# Side-chain changes in an antibody Fv designed against a DUF3781 domain-containing protein

The starting design was an antibody Fv set against helices and adjoining loops of a DUF3781 domain-containing protein. All structures and effects were computed rather than measured, each effect by comparing predicted interfaces.

Target: MEDKQILLDNIDKVHTTEMGIDRIKKNLKIVTEDVVAYCINKILDKNCNIYKQGKNWYCEVENIKITINSYSYTIITVHIVK

Starting design: VH: QVQLVQSGAEVKKPGASVKVSCKASGYTFTFRFLHWVRQAPGQGLEWMGRIYPEIDYAKYAPRLQDRVTMTRDTSTSTVYMELSSLRSEDTAVYYCARLGNRPPEKEAYWGQGTTVTVSS VL: DVVMTQSPLSLPVTLGQPASISCKSSQSLLYDDGVGYLNWFQQRPGQSPRRLIYEVSHQDSGVPDRFSGSGSGTDFTLKISRVEAEDVGVYYCMQSTYFPETFGQGTRLEIK

Co-folded model of the target and the binder:
């Protein structure tokens, strides 16, 4: 259950809320027609470091950290890592 | 309006391969997973796998993973499903579909189906 | 793989009467803080499947109000409040909570 392949097998279940869309755009300072697709593309990047800690998946790539609930596959936070 | 249009019917012999195409229109092709589902005569639906066209990323049902390959051509907005080492039990209608049941997807769309007949 | 078991497999119904189709999963599809991805599809004779219900109980766009979904855990139900002639076909549940996606074996709805 801790193998990153579990997240990758379920990547099409990743989603966020309406409020989460606006928050992600603001935090990343990006313009995109689909915030969730943007995040999926980052998670599937071959250089993305994926690990599970507690109830969450953490995905780190290109100074971005994406936090995903491992039960619902809801994007909890996305932010730039200093 | 979203459309998924598939290639025509195929008749194959056991041991051959078949490649079915699915041309998508009416949405941003690379931003959505496309799934393949097949249905043997008089039988139920079987999920075969999915592809995410942006990065040519595919995952397959474990029972089929050694025989199925899904690819795409972004310049024509087309996904391909290839099934090798065909057997008579592979006789089925093959569908491509958007099966998303998550935000931002609110609707599902299915191709018209492609009949593949495997007979000696 | 998660096994989805439908009952009945054949459902003859009188026009205007209600119909109920059960779908049971081999493991729970719902979590306390998560979303269960249980779908219902309709396949009319000679047609491609059409989604009716997603996330257990949410109607797809353009689906008549007479179709409703309910359930939790391992037990799910599709109900048709008043069967119409156009409802003839095979109904499938599908789970996408767990990889790989799996379908029930189908329920054939027929008019008596």
């Amino acid at each position: 259950m801790e193998d990153k392949q579990i997240l990758l097998d379920n990547i099409d279940k990743v989603h966020t809320t309406e409020m989460g869309i606006d928050r992600i755009k603001k935090n990343l300072k990006i313009v995109t027609e689909d915030v969730v697709a943007y995040c999926i593309n980052k998670i599937l990047d071959k250089n993305c470091n994926i690990y599970k800690q507690g109830k969450n998946w953490y995905c780190e790539v290109e100074n971005i950290k994406i936090t995903i609930n491992s039960y619902s596959y809801t994007i909890i936070t996305v932010h730039i890592v200093k | 309006q979203v459309q998924l249009v598939q290639s025509g019917a195929e008749v194959k012999k056991p041991g051959a391969s078949v490649k079915v195409s699915c041309k998508a229109s009416g949405y941003t092709f690379t931003f959505r997973f496309l799934h393949w589902v097949r249905q043997a005569p008089g039988q139920g639906l079987e999920w075969m796998g999915r592809i995410y066209p942006e990065i040519d990323y595919a995952k397959y049902a474990p029972r089929l993973q050694d025989r199925v390959t899904m690819t795409r051509d972004t310049s024509t907005s087309t996904v391909y499903m290839e099934l090798s080492s065909l057997r008579s039990e592979d006789t089925a209608v093959y569908y491509c579909a958007r099966l998303g049941n998550r935000p931002p997807e609110k609707e599902a769309y299915w191709g018209q189906g492609t009949t593949v007949t495997v007979s000696s | 793989d998660v096994v989805m078991t439908q009952s009945p497999l054949s459902l003859p119904v009188t026009l205007g009467q209600p119909a109920s189709i059960s779908c049971k999963s081999s493991q729970s599809l719902l979590y306390d803080d998560g979303v269960g991805y249980l779908n219902w599809f309709q396949q009319r004779p000679g047609q491609s499947p059409r989604r009716l219900i997603y996330e257990v109980s949410h109607q797809d766009s353009g689906v008549p109000d007479r179709f409703s979904g309910s359930g939790s855990g391992t037990d799910f139900t599709l109900k048709i409040s008043r069967v119409e002639a156009e409802d003839v076909g095979v109904y499938y549940c599908m789970q996408s909570t767990y990889f790989p996606e799996t379908f029930g074996q189908g329920t054939r709805l027929e008019i008596k």

Binder residues are marked HC (heavy chain) or LC (light chain) and numbered sequentially along each chain; unmarked residues belong to the target. HC F31, HC Y52, HC I55 and HC Y57 covered the target from E33 to L44. HC F33 lay against I11 and D12, while HC R32, HC R50 and HC K59 formed salt bridges with D34, D12 and D9, respectively. LC E101 paired with K13 but sat close to the similarly charged D12.

Trial 1. HC R102Y with LC S96E gave a poorer predicted binder than the start. HC R102 had grazed D12, V14 and H15, and the backbone of LC S96 had hydrogen-bonded to K13. The variant could not be placed reliably, so its contacts offered no explanation.

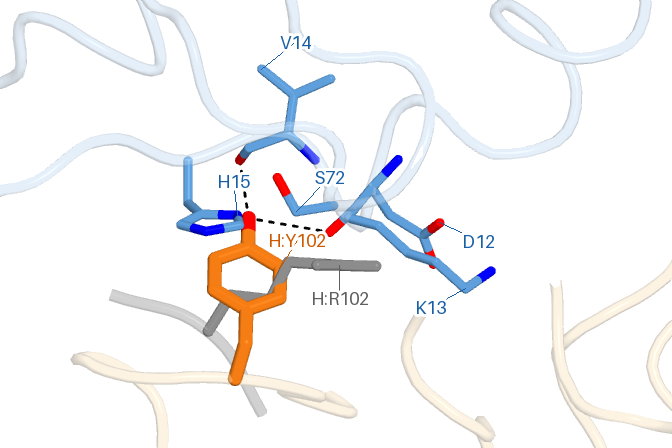
HC R102Y near target D12, K13, V14, H15 and S72, with the old side chain gray, the new one orange and target residues blue. In every panel, a dashed line is a polar contact in that particular model; some don't hold up in repeat predictions, and the text doesn't count them.

Trial 2. HC P104Y with LC D33K ranked better and became the current lead. LC K33 lay against Y71, whereas the aspartate had only brushed S72; HC 104 made no lasting contact in either form. HC R102 gained a hydrogen bond to the V14 backbone, while HC R32 lost its salt bridge and HC Y52 left N41. Neither change could be credited alone.

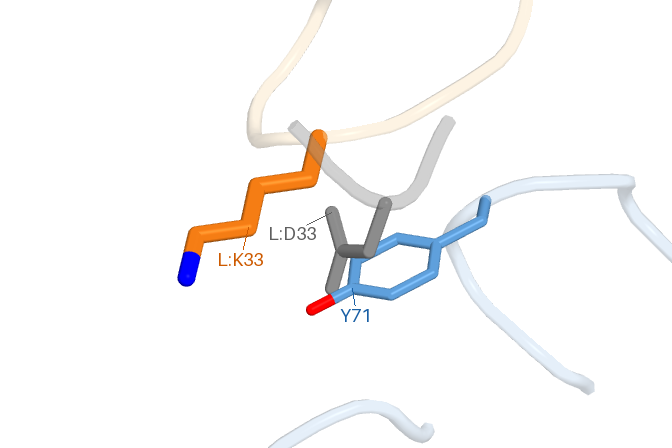
LC D33K beside target Y71, with the old binder overlaid on the new pose.

Trial 3. The calculation favored HC N101F, which was carried forward. This CDR-H3 position gave up a hydrogen bond to D12 but now rested against both D12 and K13. The ring probably suited the hydrocarbon stem of the target lysine.

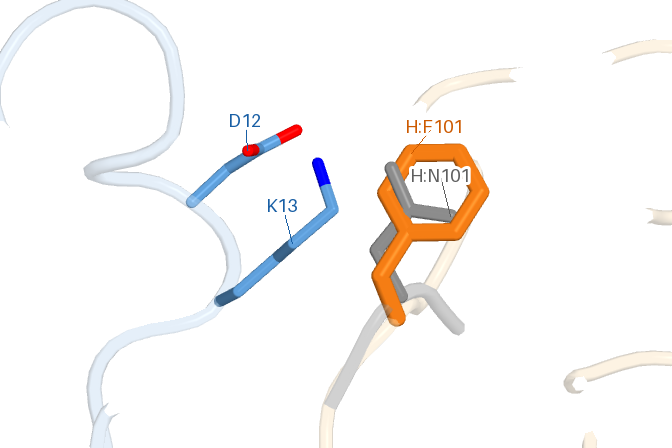
HC N101F beside target D12 and K13.

Trial 4. The predicted effect of HC R102N with LC T97L was negative. The arginine had stretched along D12 to H15 and bonded to the V14 backbone, whereas asparagine kept only H15. LC 97 remained marginal. Lost reach may have outweighed gains elsewhere, including HC Y104 against T16 and T17.

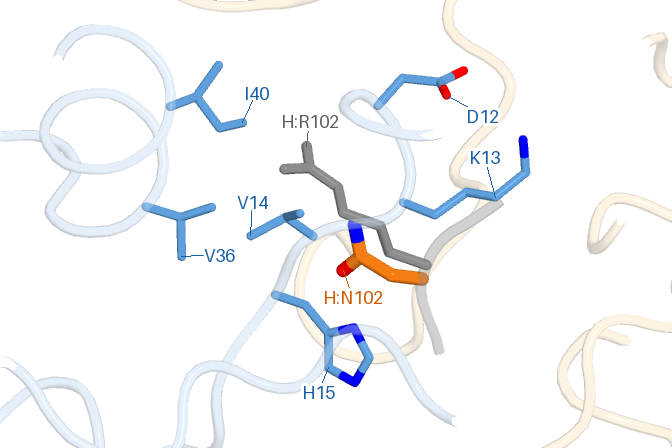
HC R102N among target D12 to H15, V36 and I40.

Trial 5. LC Y37E made the design far less likely to bind, by the model. The CDR-L1 tyrosine had nestled against K13 and Y73, but glutamate held neither, despite the lysine's opposite charge. HC R102 also shifted from K13, V14 and H15 toward D34 and V36, suggesting a wider disturbance.

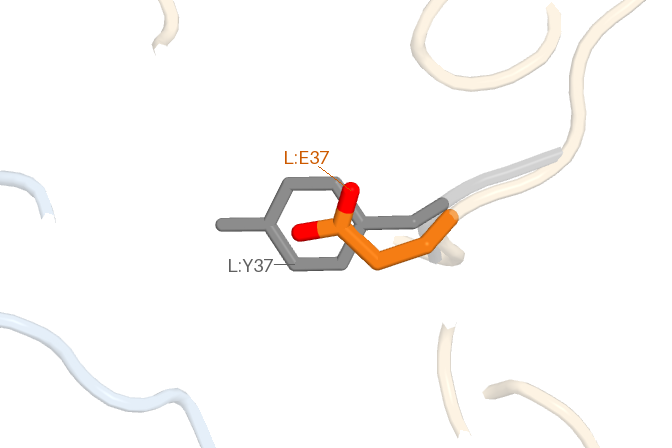
LC Y37E, with the old binder overlaid on the new pose and no target residue near enough to draw.

Trial 6. LC E101Y produced a better predicted binder, which became the current lead. Tyrosine in this CDR-L3 position hydrogen-bonded to both D12 and K13. A neutral hydroxyl can donate and accept hydrogen bonds, so it plausibly served these opposite charges without the glutamate's repulsion of D12.

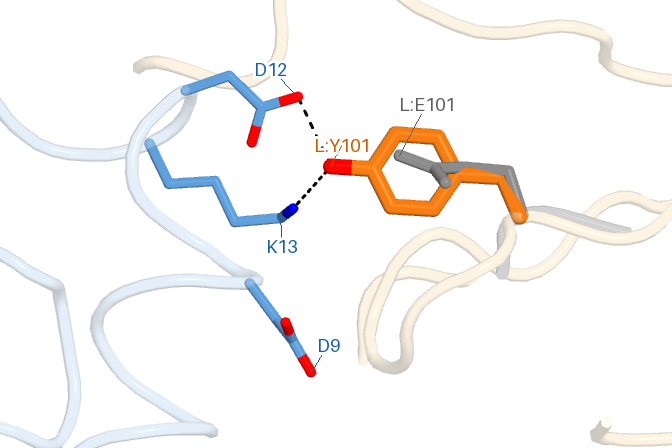
LC E101Y near target D9, D12 and K13.

Trial 7. Together, HC F31R, HC Y57W and LC Y101K ranked worse. HC R31 exchanged contact with E33 for a salt bridge to D34, and HC W57 added I11. LC K101 paired with D12 but brought positive charge close to K13, a possible cost that this combination did not isolate.

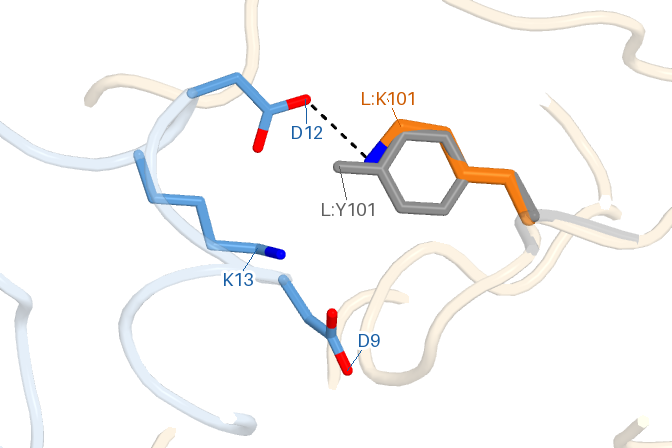
LC Y101K near target D9, D12 and K13.

Trial 8. LC K33W left the ranking about level and was not kept. Tryptophan leaned on Y71 as lysine had, and LC D32 gained a hydrogen bond to S70. Positive charge therefore seemed unnecessary here.

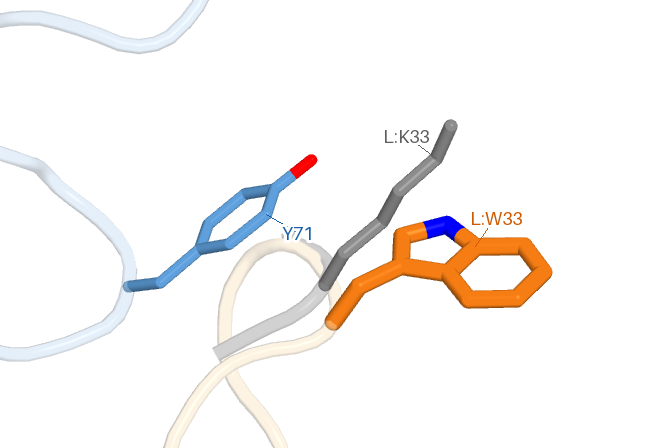
LC K33W beside target Y71.

Trial 9. LC Y31R with LC Y101R was disfavored by the calculation. LC R31 retained I6 but lost the tyrosine's hydrogen bonds to D3 and K52 and its contact with W57. LC R101 bonded to D12 and the D9 backbone yet sat near K13. As with lysine, repulsion may have contributed.

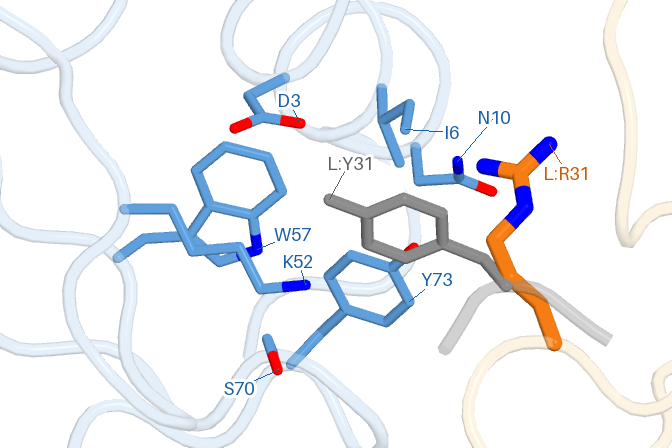
LC Y31R among target D3, I6, N10, K52, W57, S70 and Y73.

Trial 10. HC F101E had a negative predicted effect. The ring's contact with K13 gave way to a carboxylate against D12, and HC R102 also lost K13. Both poorer packing and adjacent negative charges were likely costs.

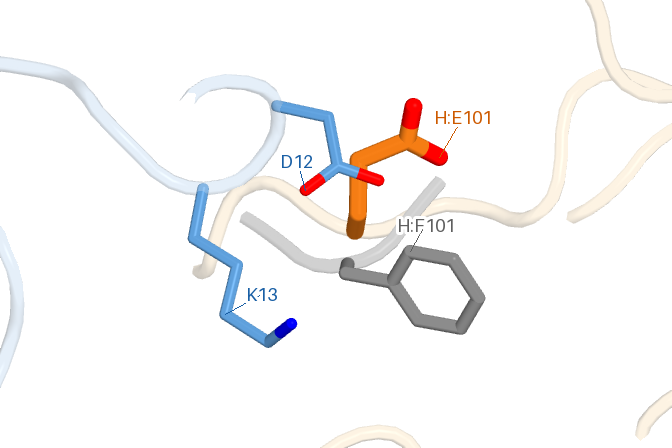
HC F101E beside target D12 and K13.

Trial 11. With LC Y37L, the design was a poorer predicted binder. Leucine still met K13 but not Y73, and nearby contacts with D3, I6 and Y71 lapsed. Hydrophobicity apparently did not suffice without the reach to span K13 and Y73.

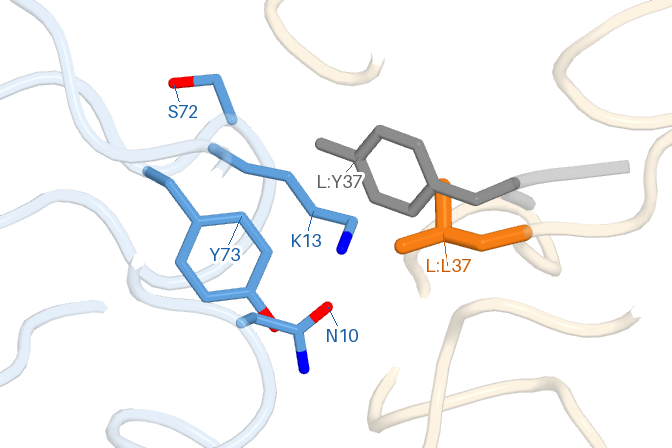
LC Y37L near target N10, K13, S72 and Y73.

Trial 12. HC F101T ranked worse than the current lead. Threonine hydrogen-bonded to D12, like the original asparagine, but neither it nor HC R102 lay against K13. This suggested that covering the lysine was worth more here than a polar bond.

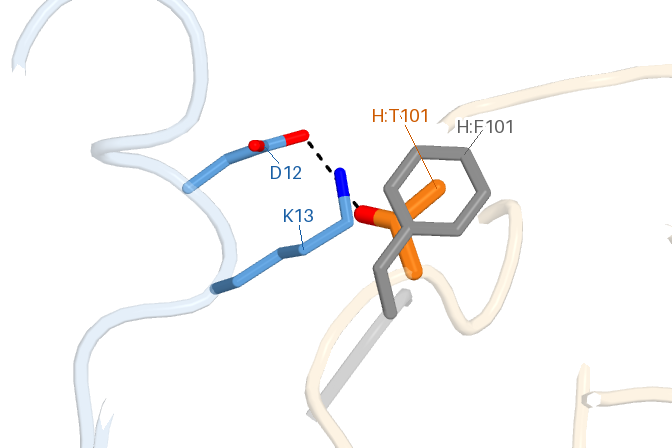
HC F101T beside target D12 and K13.

Trial 13. LC Y37R, LC S96A and LC F99I together made little predicted difference and were not adopted. LC R37 spanned K13 and Y73 as tyrosine had, and LC A96 preserved the backbone bond to K13. LC I99 stayed on D9 and added a backbone bond to it. A long side chain may thus replace the ring at LC 37, although the other changes could have masked a cost.

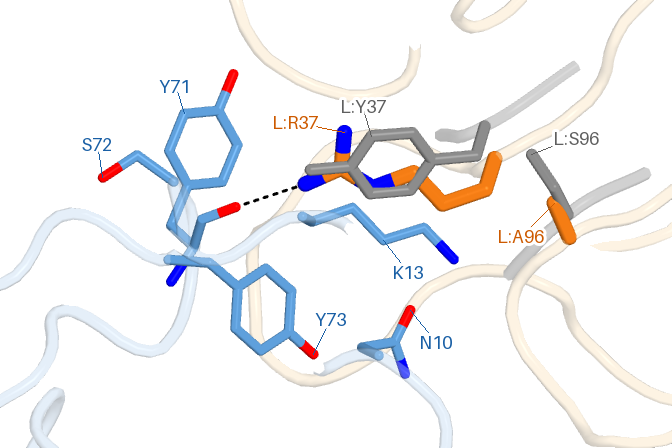
LC Y37R and LC S96A near target N10, K13, Y71, S72 and Y73.

Trial 14. By the model, LC Y31L was about as likely to bind as the current lead, which stood. Leucine abandoned D3, I6, K52 and W57 and merely skimmed Y71 and Y73. LC D32 also lost its salt bridge to K52, while LC V35 gained S72. The contacts did not explain why these losses cost so little.

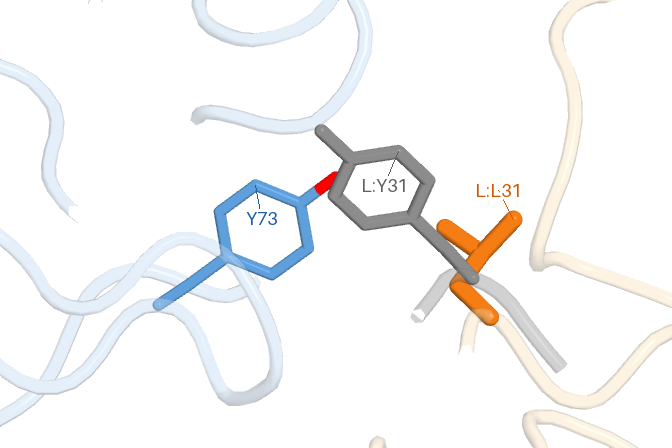
LC Y31L near target Y73, with the old binder overlaid on the new pose.

Trial 15. The predicted effect of HC Y57F was neutral, and tyrosine stayed. Phenylalanine kept L44 and added I11, so the hydroxyl appeared dispensable on this hydrophobic patch.

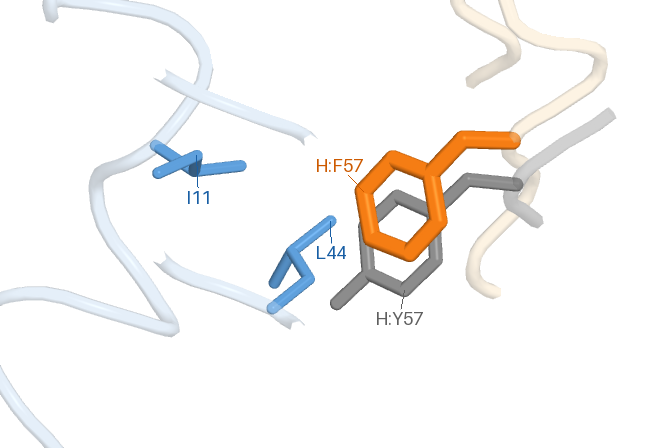
HC Y57F beside target I11 and L44.

Trial 16. HC Y104H with LC Y31F ranked about the same and was set aside. HC H104 lost the tyrosine's contact with H15, and LC F31 held only I6. Again, the hydrogen bonds from LC Y31 to D3 and K52 seemed to count for little.

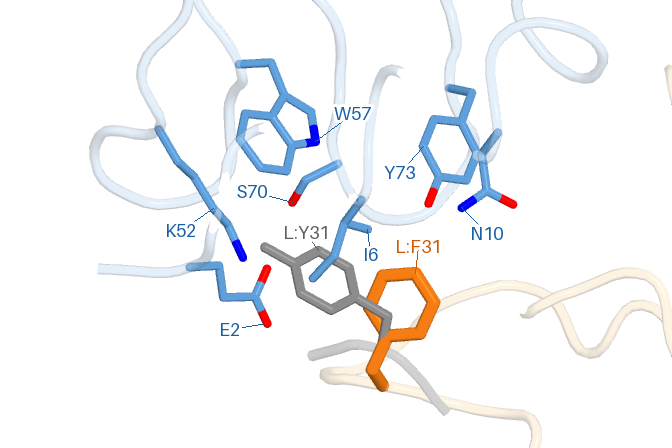
LC Y31F among target E2, I6, N10, K52, W57, S70 and Y73.

Trial 17. The calculation disfavored HC R102E. Glutamate only grazed D12 and V14, losing the arginine's packing against K13 and H15 and its bond to the V14 backbone. A shorter, negative side chain was probably ill suited to this stretch beside D12.

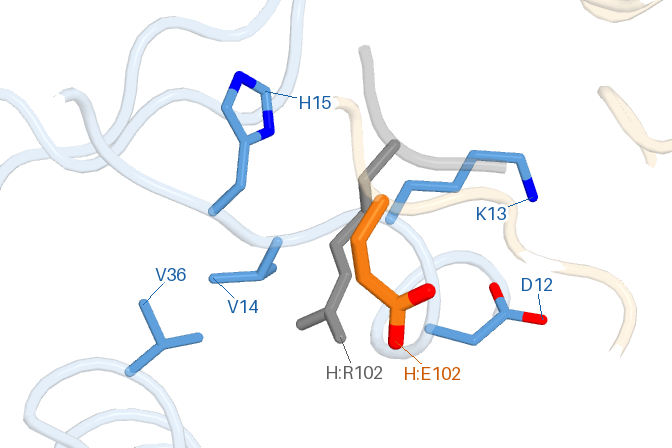
HC R102E near target D12 to H15 and V36.

Trial 18. HC E54M, HC I55L and HC K106Y jointly gave a better predicted binder and were kept. In CDR-H2, HC M54 extended from A37 to D34, and HC L55 from N41 to I40. HC 106 had no stable contact before or after. Broader nonpolar coverage of the helix, with an acid removed near D34, was a plausible reason, but no change was tested alone.

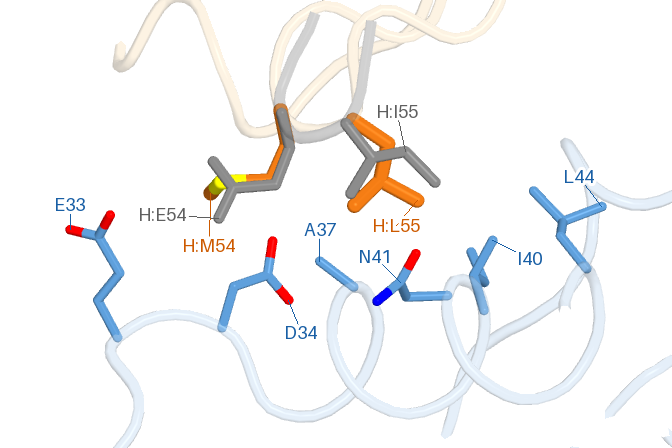
HC I55L and HC E54M near target E33, D34, A37, I40, N41 and L44.

The best design came from trial 18 and ranked far better than the start, with a confidently predicted interface. It carried HC E54M, HC I55L, HC N101F, HC P104Y, HC K106Y, LC D33K and LC E101Y.

Final design: VH: QVQLVQSGAEVKKPGASVKVSCKASGYTFTFRFLHWVRQAPGQGLEWMGRIYPMLDYAKYAPRLQDRVTMTRDTSTSTVYMELSSLRSEDTAVYYCARLGFRPYEYEAYWGQGTTVTVSS VL: DVVMTQSPLSLPVTLGQPASISCKSSQSLLYDKGVGYLNWFQQRPGQSPRRLIYEVSHQDSGVPDRFSGSGSGTDFTLKISRVEAEDVGVYYCMQSTYFPYTFGQGTRLEIK

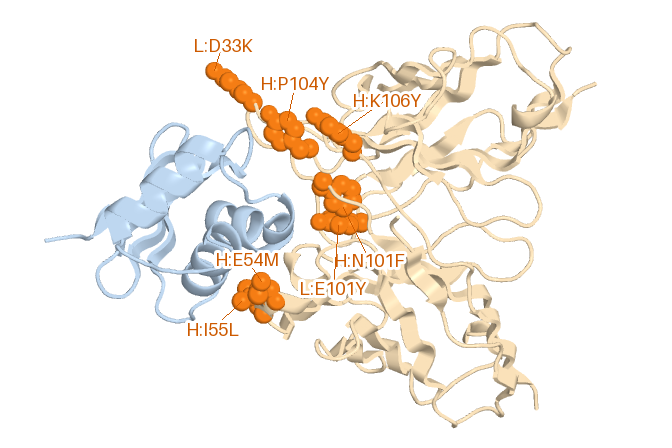
The final complex, with the target pale blue, the binder pale orange and side chains that differ from the start as orange spheres.

The predictions favored a binder built around target D12 and K13. The clearest preferences were for a nonpolar ring at HC 101 over K13, a neutral hydrogen-bonding tyrosine at LC 101, an arginine at HC 102 reaching the V14 backbone, and a side chain at LC 37 large enough to span K13 and Y73. The salt bridges from HC R50 to D12 and HC K59 to D9 persisted but were never tested. Nonpolar residues at HC 54 and HC 55 were favored as part of a combined change, while LC 31, LC 33 and HC 57 tolerated certain hydrophobic substitutes. The calculations argued against acidic or shorter side chains at HC 101, HC 102 and LC 37, and against charge at LC 101, where either sign met a like charge on the target, although the positive residues were tried only alongside other changes.